# Antibody mutations at the interface with PYRAB12660

The target is the UPF0251 protein PYRAB12660 from Pyrococcus abyssi.

Target sequence: MPFGWGRGRGRRRKRRMIGFLPQVRHFYPAIPPVSIRQPPIIMTYEEFEALRLVDYEGLTQEEAGKRMGVSRGTLWRALTSARKKVAQMLVEGRELIILPQGNEVVSDEE

Starting antibody Fv, with each chain numbered sequentially: VH: QVQLVQSGAEVKKPGSSVKVSCKASGYTFGLYLIHWVRQAPGQGLEWIGVILPEEDITAYNQKFKGRATITADKSTSTAYMELSSLRSEDTAVYYCARSGLGGGEYYRGMDVWGQGTLVTVSS VL: QIQLTQSPSSLSASVGDRVTITCSASSSVKDLYWYQQKPGKAPKAWIYKASNLHSGVPSRFSGSGSGTDYTLTISSLQPEDFATYYCQQEDILRATFGGGTKVEIK

Structure prediction before any mutation:
């Protein structure tokens, strides 16, 4: 089928395995800029997990991709996006909120 | 001026579906949450779910999981709520409401509401 | 999921009375919101983050509380204040409403 089916919302093809829910999901500057007119920066659970596995746990991108059930390229895009969002938060003094998307599976440690 | 305008009243049979629209104007549509809230006759407010249109992020009240689907079309600044497998107890006024996202001065709860859409489910 | 219990479910009061409405959460909530609704109308945002009045809300209204216990107080009830008041909590994306408190003319 050459036709792409919508935006993929509500269709489940690939699960993102999220091994750790962030305990804190909302970061707000303690001394915010005088006028905060920009919206919060939104990080997905997938982006957070990529950042956690690679930059906190020290996995290679290939290892992290396998852990999450995604390709290395998908992992790389999530990680690159996550790193940029953290930098934006720091440089712009904006709040950051970590939110789920509908295709994420949060696994309990068993 | 920020405004939410909903589609008109609907009469439905049990087992069918309804799709209510909520057209937003006067603000950057994708950057605010759109909540869906219903109110049965003589009853209180019941939260159905929410969408953040820019990120296409949704959340639902577990009561409606599997029956409610919330979507948005950024090109028309319109949110939609579809409720399937309708029952008589789904008879209610359905509201859309905007809220900001975040902890600062931008979030002040559901600050703008649509006018409501009466959905009547009867045989 | 957090449940909000409003008390009383209804009350009758006279113009000039002091009215207090409570909202109790089943567990600690970060922020609590209040809405006013008149019959046949959509709710209006009234109080945000427990104690802040929305624009246009008369100063006779006040809100207080934290954790699990919140109040809305009307210091001197006016004719236009007869309505139903709802509390609402938000946990990032998810919202929950209380059952409402109907304030009626005595």
């Amino acid at each position: 089928m050459p036709f792409g089916w919508g935006r993929g919302r509500g269709r489940r093809r690939k699960r993102r395995m999220i091994g750790f829910l962030p305990q804190v999901r909302h970061f707000y500057p303690a001394i915010p800029p005088v006028s905060i007119r920009q919206p919060p920066i939104i990080m997905t659970y997938e982006e957070f997990e990529a950042l956690r596995l690679v930059d906190y746990e020290g996995l290679t991108q290939e290892e992290a991709g396998k852990r999450m059930g995604v390709s290395r390229g998908t992992l790389w895009r999530a990680l690159t996006s996550a790193r940029k969002k953290v930098a934006q938060m720091l440089v712009e003094g904006r709040e950051l909120i970590i939110l789920p998307q509908g295709n994420e599976v949060v696994s309990d440690e068993e | 001026q920020v405004q939410l305008v909903q589609s008109g009243a609907e009469v439905k049979k049990p087992g069918s579906s309804v799709k209510v629209s909520c057209k937003a104007s006067g603000y950057t549509f994708g950057l605010y949450l759109i909540h869906w809230v219903r109110q049965a006759p003589g009853q209180g407010l019941e939260w159905i779910g929410v969408i953040l249109p820019e990120e296409d992020i949704t959340a639902y009240n577990q009561k409606f999981k599997g029956r409610a689907t919330i979507t948005a079309d950024k090109s028309t600044s319109t949110a939609y709520m579809e409720l399937s497998s309708l029952r008589s107890e789904d008879t209610a006024v359905y509201y859309c409401a905007r809220s900001g996202l975040g902890g600062g001065e931008y979030y002040r709860g559901m600050d703008v509401w649509g006018q409501g859409t009466l959905v009547t489910v009867s045989s | 999921q957090i449940q909000l219990t409003q008390s009383p479910s209804s009350l009758s009061a006279s113009v000039g009375d002091r009215v207090t409405i409570t909202c109790s959460a089943s567990s600690s909530v970060k922020d609590l919101y209040w809405y006013q609704q008149k019959p046949g109308k959509a709710p209006k945002a009234w109080i945000y983050k427990a104690s802040n009045l929305h624009s246009g809300v008369p100063s006779r209204f006040s809100g207080s509380g934290s954790g699990t216990d919140y109040t809305l107080t009307i210091s001197s009830l006016q004719p236009e204040d007869f309505a139903t008041y709802y509390c609402q909590q938000e946990d990032i994306l998810r919202a929950t409403f209380g059952g409402g408190t109907k304030v009626e003319i005595k």

None of these antibodies has been made or assayed, so all structures and binding effects are predictions.

## The loops around target L99 and P39

The first trial, VH I57M with VL I92Y, comes out behind the starting design in the prediction. Originally, VH I57 rests against target L99, P100 and Q101, and VL I92 against target R25 and L99. The mutant cannot be placed reliably on the target, so its contacts offer no explanation. The starting design remains the parent.

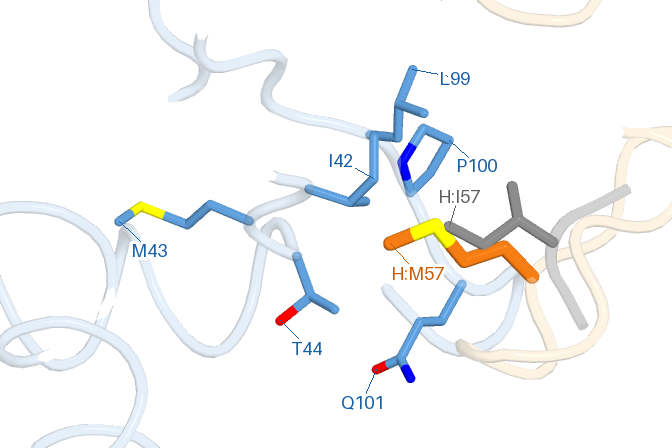
VH I57M is shown with the old side chain in gray, the new one in orange, and target residues including I42, L99 and Q101 in blue. Each close-up shows one of several predicted models, with close polar atoms joined by dashes; the text follows the consensus of the predictions, so the two can differ.

With VH L31P and VL A50T/I92L, computed binding goes up slightly. VH P31 keeps the contact with target P39, VL L92 still meets target R25 and L99, and VL position 50 has no stable contact before or after. The antibody shifts on the target, which may improve the fit, though no single mutation can be credited. All three enter the new parent.

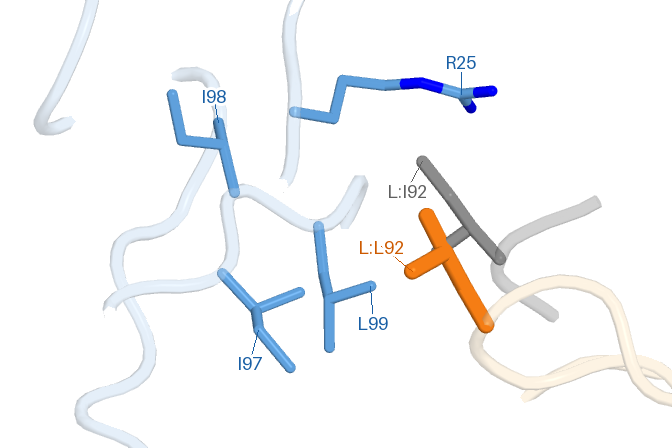
VL I92L is shown beside target R25, I97, I98 and L99.

VH Y106R with VL V29I scores about level with the parent. The tyrosine lies along target Q38, P39 and P40, while the arginine hydrogen-bonds to the backbone of target I36, R37 and Q38 and leans on R37 and P40. VL position 29 stays out of steady contact. Elsewhere, VH T58 gains a hydrogen bond to target R13 and VH L101 loses target P40, so gains and losses may cancel. Neither mutation is kept.

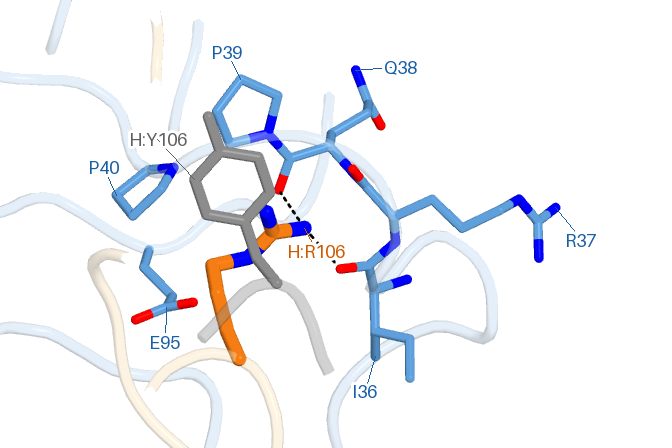
VH Y106R is shown with target I36 through P40 and E95.

## CDR-H2 and the tip of CDR-H3

VH L52M leaves computed binding essentially unchanged. Both side chains press against target I42, suggesting that either flexible hydrophobic residue serves here. VH D56 and T58 gain backbone hydrogen bonds with target G102, and VH K65 reaches target V105, but VH I57 loses target Q101 and VL L92 loses target R25. The parent keeps its leucine.

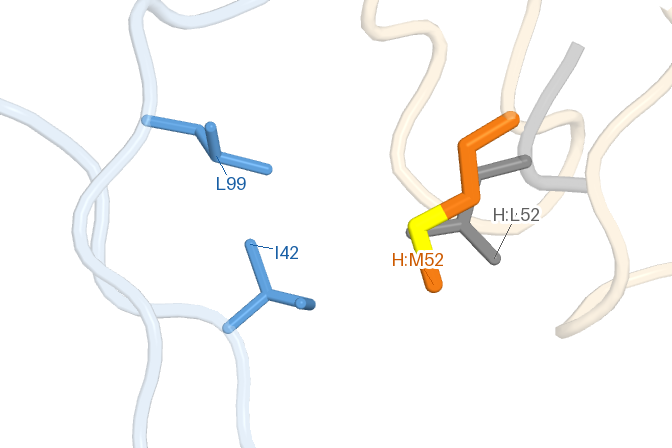
VH L52M is shown next to target I42 and L99.

VH F29N/G103F/E105G is predicted to weaken binding. In the parent, the backbone of VH G103 hydrogen-bonds to target E95, VH E105 only grazes target S35 and I36, and VH F29 has no lasting contact. Moving a glycine within CDR-H3 could change the shapes open to the loop, but without a dependable model of the complex the cause is uncertain. The parent stands.

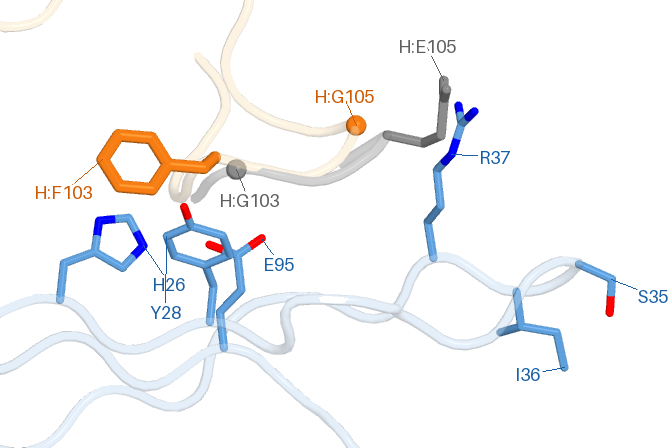
VH G103F/E105G is shown with target H26, Y28, S35, I36, R37 and E95.

VH I57L, tried alone, scores below the parent and is dropped. Isoleucine contacts target L99 and Q101, whereas the leucine variant finds no convincing binding position. The two residues match in size and are similarly hydrophobic, so shape probably matters here: isoleucine branches closer to the backbone.

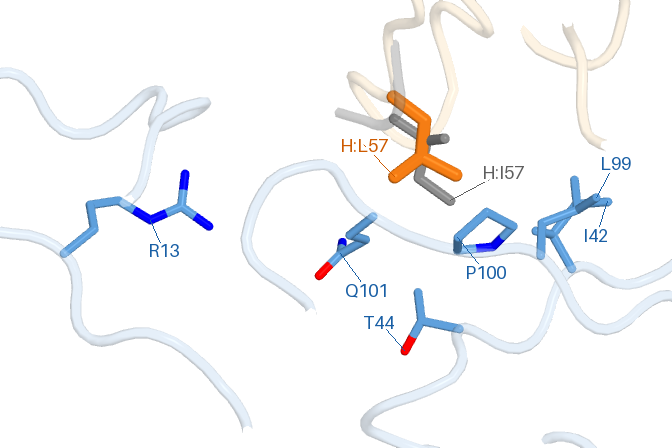
VH I57L is shown among target residues including I42, T44, L99 and Q101.

## The loops facing target E95, R25 and I42

Pairing VH Y106R with VL E90H is predicted to strengthen binding. The arginine preserves tyrosine's packing with target P39 and P40, hydrogen-bonds to the target Q38 backbone and forms a salt bridge with target E95. VL position 90 has no steady contact as either residue, yet nearby VL D91 gains a salt bridge with target R25 and VL L92 reaches target I97. VH L101 loses target P40.

Because the same arginine makes little difference alongside VL V29I, the histidine may contribute indirectly, perhaps by changing how the loops sit. Both mutations are carried forward.

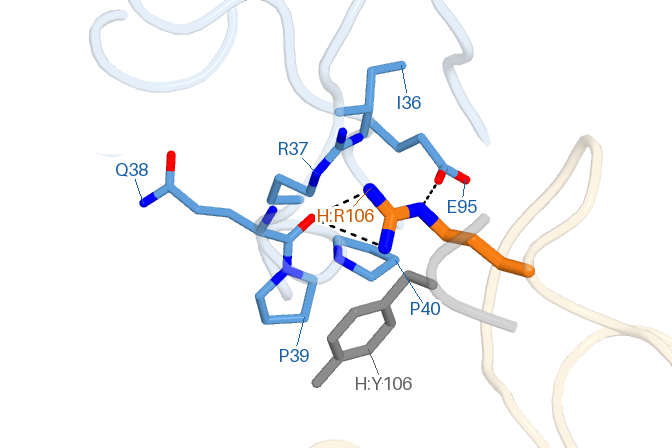
VH Y106R is shown near target residues including Q38, P39, P40 and E95.

Computed binding drops sharply with VH G103L and VL T50A/L92F. VH L103 retains the backbone hydrogen bond to target E95 and adds contact with target H26. VL F92 keeps target H26 and I97 but trades R25 for L99, while VL position 50 remains uninvolved. Despite gains elsewhere in CDR-H3, the salt bridge from VL D91 to target R25 breaks and VH R106 loses target P40. The added bulk around target H26 may disturb the fit, and the parent is retained.

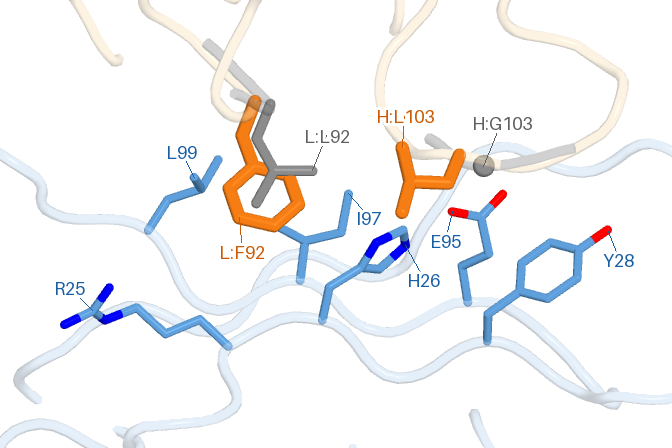
VL L92F and VH G103L are shown with target R25, H26, Y28, E95, I97 and L99.

VH L52M/D56E/G102N comes out far behind in the prediction and is discarded. In the parent, VH L52 touches target I42, VH D56 has no consistent partner, and VH G102 skims target H26, P40, E95 and I97. The mutant yields no trustworthy complex. Since VH L52M alone is neutral in an earlier parent, suspicion falls on the others, especially an asparagine where there may be room only for glycine.

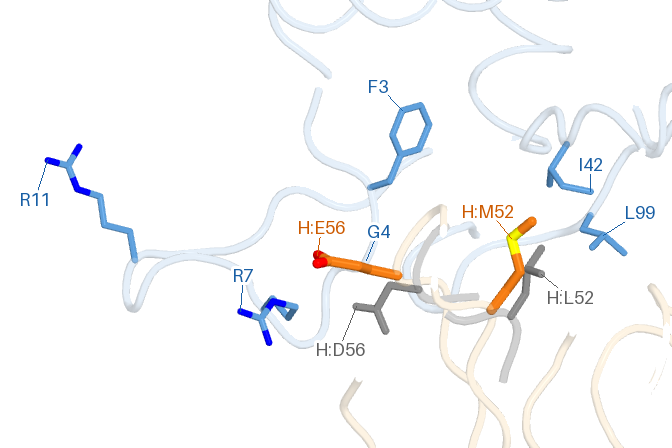
VH L52M/D56E is shown with target F3, G4, R7, R11, I42 and L99.

VH G103L/R106Y with VL L92Y is computed to be strongly unfavorable. VH L103 adds packing with target H26 and Y28, and VL Y92 hydrogen-bonds to target H26 but leaves R25. VH Y106 gives up arginine's bonds to target Q38 and E95. The antibody moves, VL D91 and L93 lose target R25 and L99 respectively, and VH E55 gains polar partners but approaches the like-charged target E47. The new contacts apparently fail to repay these costs, so the parent stays.

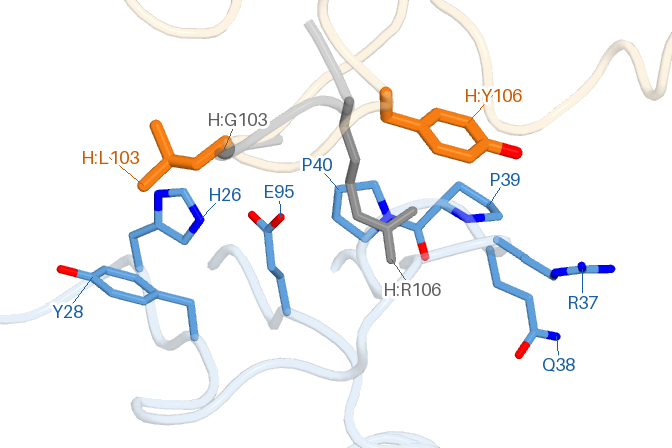
VH G103L/R106Y is shown near target H26, Y28, Q38, P40 and E95, with the old binder laid onto the new pose.

## The base of CDR-H3 and the loops over the target strands

VH S99R scores slightly above the parent and is carried forward. Neither serine nor arginine makes a stable target contact here. Meanwhile, VH R106 loses target P40 and VL D91 loses its salt bridge with target R25, so the contacts do not explain this small gain.

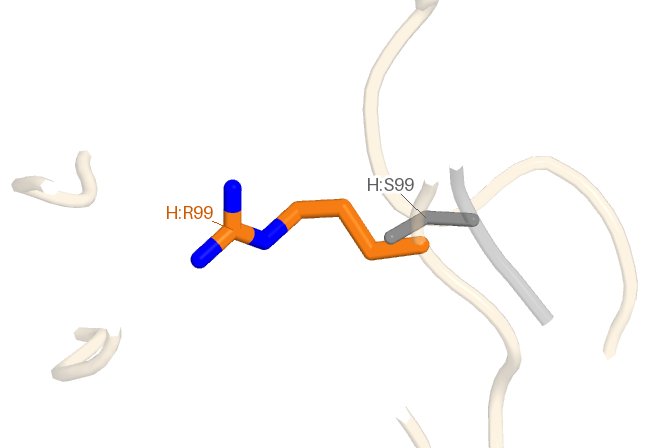
VH S99R is shown with no target residue close enough to be drawn.

With VH I57F, computed binding goes down steeply. The ring keeps isoleucine's contacts with target L99 and Q101 and adds I42, T44 and P100. However, VH K65 now lies near the similarly positive target R11 and R13, and VH R106 loses a hydrogen bond to the target R37 backbone. Together with the leucine result, this suggests that isoleucine's shape matters more than extra contact. The parent keeps VH I57.

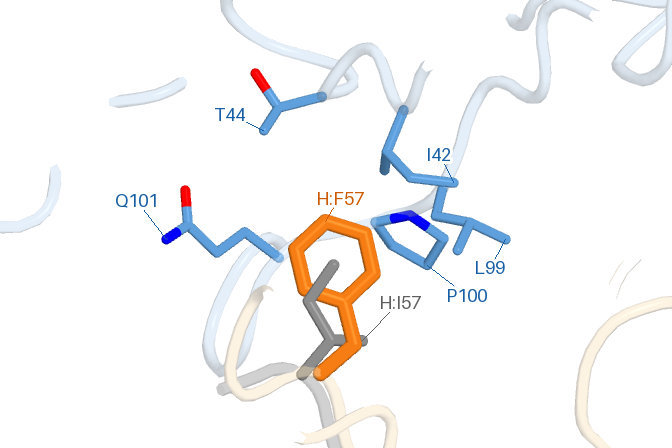
VH I57F is shown against target I42, T44, L99, P100 and Q101.

VH G102Q with VL R94Y is predicted to weaken binding greatly and is set aside. VH G102 lightly brushes target H26, P40, E95 and I97, whereas VL R94 has no steady partner. No reliable placement emerges for the mutant. As with asparagine, crowding at VH position 102 is plausible, although neither trial isolates it.

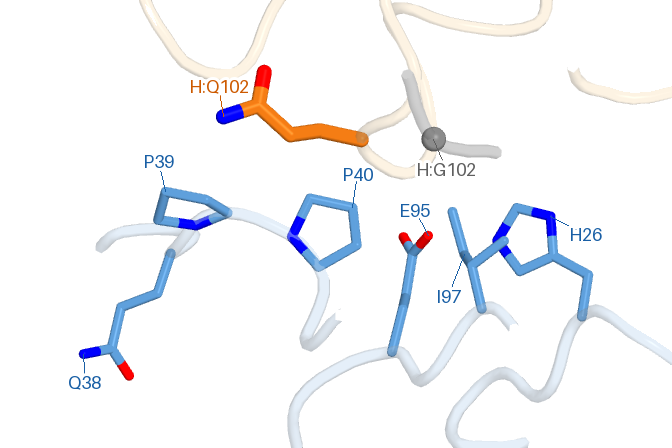
VH G102Q is shown among target H26, Q38, P39, P40, E95 and I97.

VH P31L with VL L92M/R94K scores far below the parent and is not adopted. VH position 31 contacts target P39 either way, and VL position 94 still has no stable contact. VL M92 holds target H26 and L99 but loses R25 and I97, so leucine's branched end may fill this spot better. VH R106 regains target P40 and its salt bridge with target E95 without rescuing the combination.

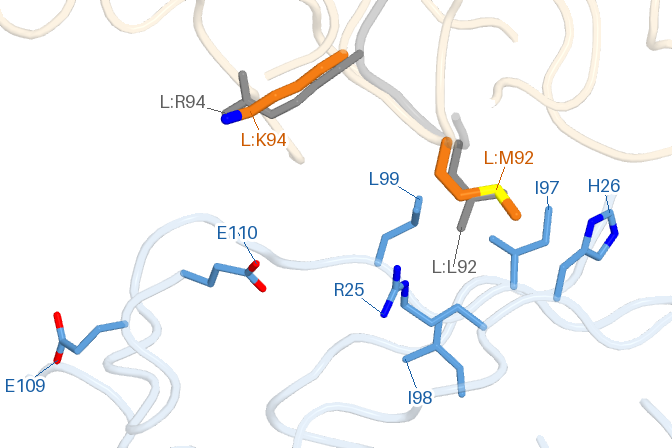
VL L92M/R94K is shown with target residues including R25, H26, I97 and L99.

## The whole interface

The best design carries VH L31P/S99R/Y106R and VL A50T/E90H/I92L. It comes out far ahead of the start in the prediction, and its interface is modelled with moderate confidence.

Final sequence: VH: QVQLVQSGAEVKKPGSSVKVSCKASGYTFGPYLIHWVRQAPGQGLEWIGVILPEEDITAYNQKFKGRATITADKSTSTAYMELSSLRSEDTAVYYCARRGLGGGERYRGMDVWGQGTLVTVSS VL: QIQLTQSPSSLSASVGDRVTITCSASSSVKDLYWYQQKPGKAPKAWIYKTSNLHSGVPSRFSGSGSGTDYTLTISSLQPEDFATYYCQQHDLLRATFGGGTKVEIK

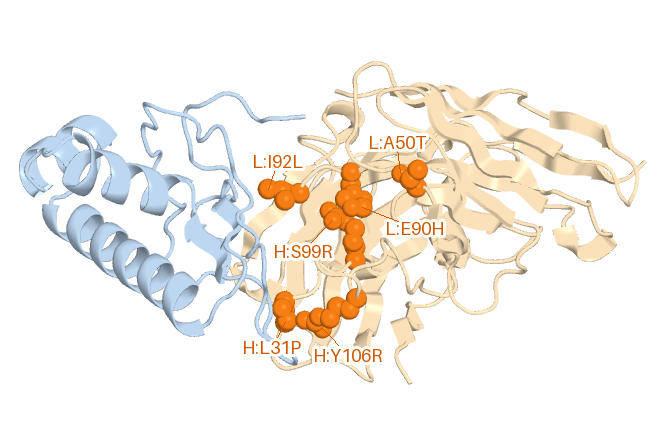
The final complex is shown with the target in pale blue, the binder in pale orange and the side chains that differ from the start as orange spheres.

The predictions favor aliphatic side chains over the target's hydrophobic strand residues: VH L52 on I42, VH L101 on I97, and VH I57 with VL L92 and L93 around L99. Isoleucine at VH 57 is the clearest preference, while VH 52 also accepts methionine. Leucine at VL 92 and proline at VH 31, against target P39, are supported only in combinations.

In CDR-H3, the predictions favor glycine at VH 102 and 103, the latter offering its backbone to target E95. They also favor arginine at VH 106 when paired with VL H90. In the best design this arginine hydrogen-bonds to the target R37 backbone despite the nearby like charge, so its salt bridge with target E95 appears dispensable.

They argue against leucine or phenylalanine at VH 57 and, on the weaker evidence of combined mutations, against aromatic rings at VL 92 or larger residues at VH 102 and 103. On this target, adding contacts does not reliably raise predicted binding.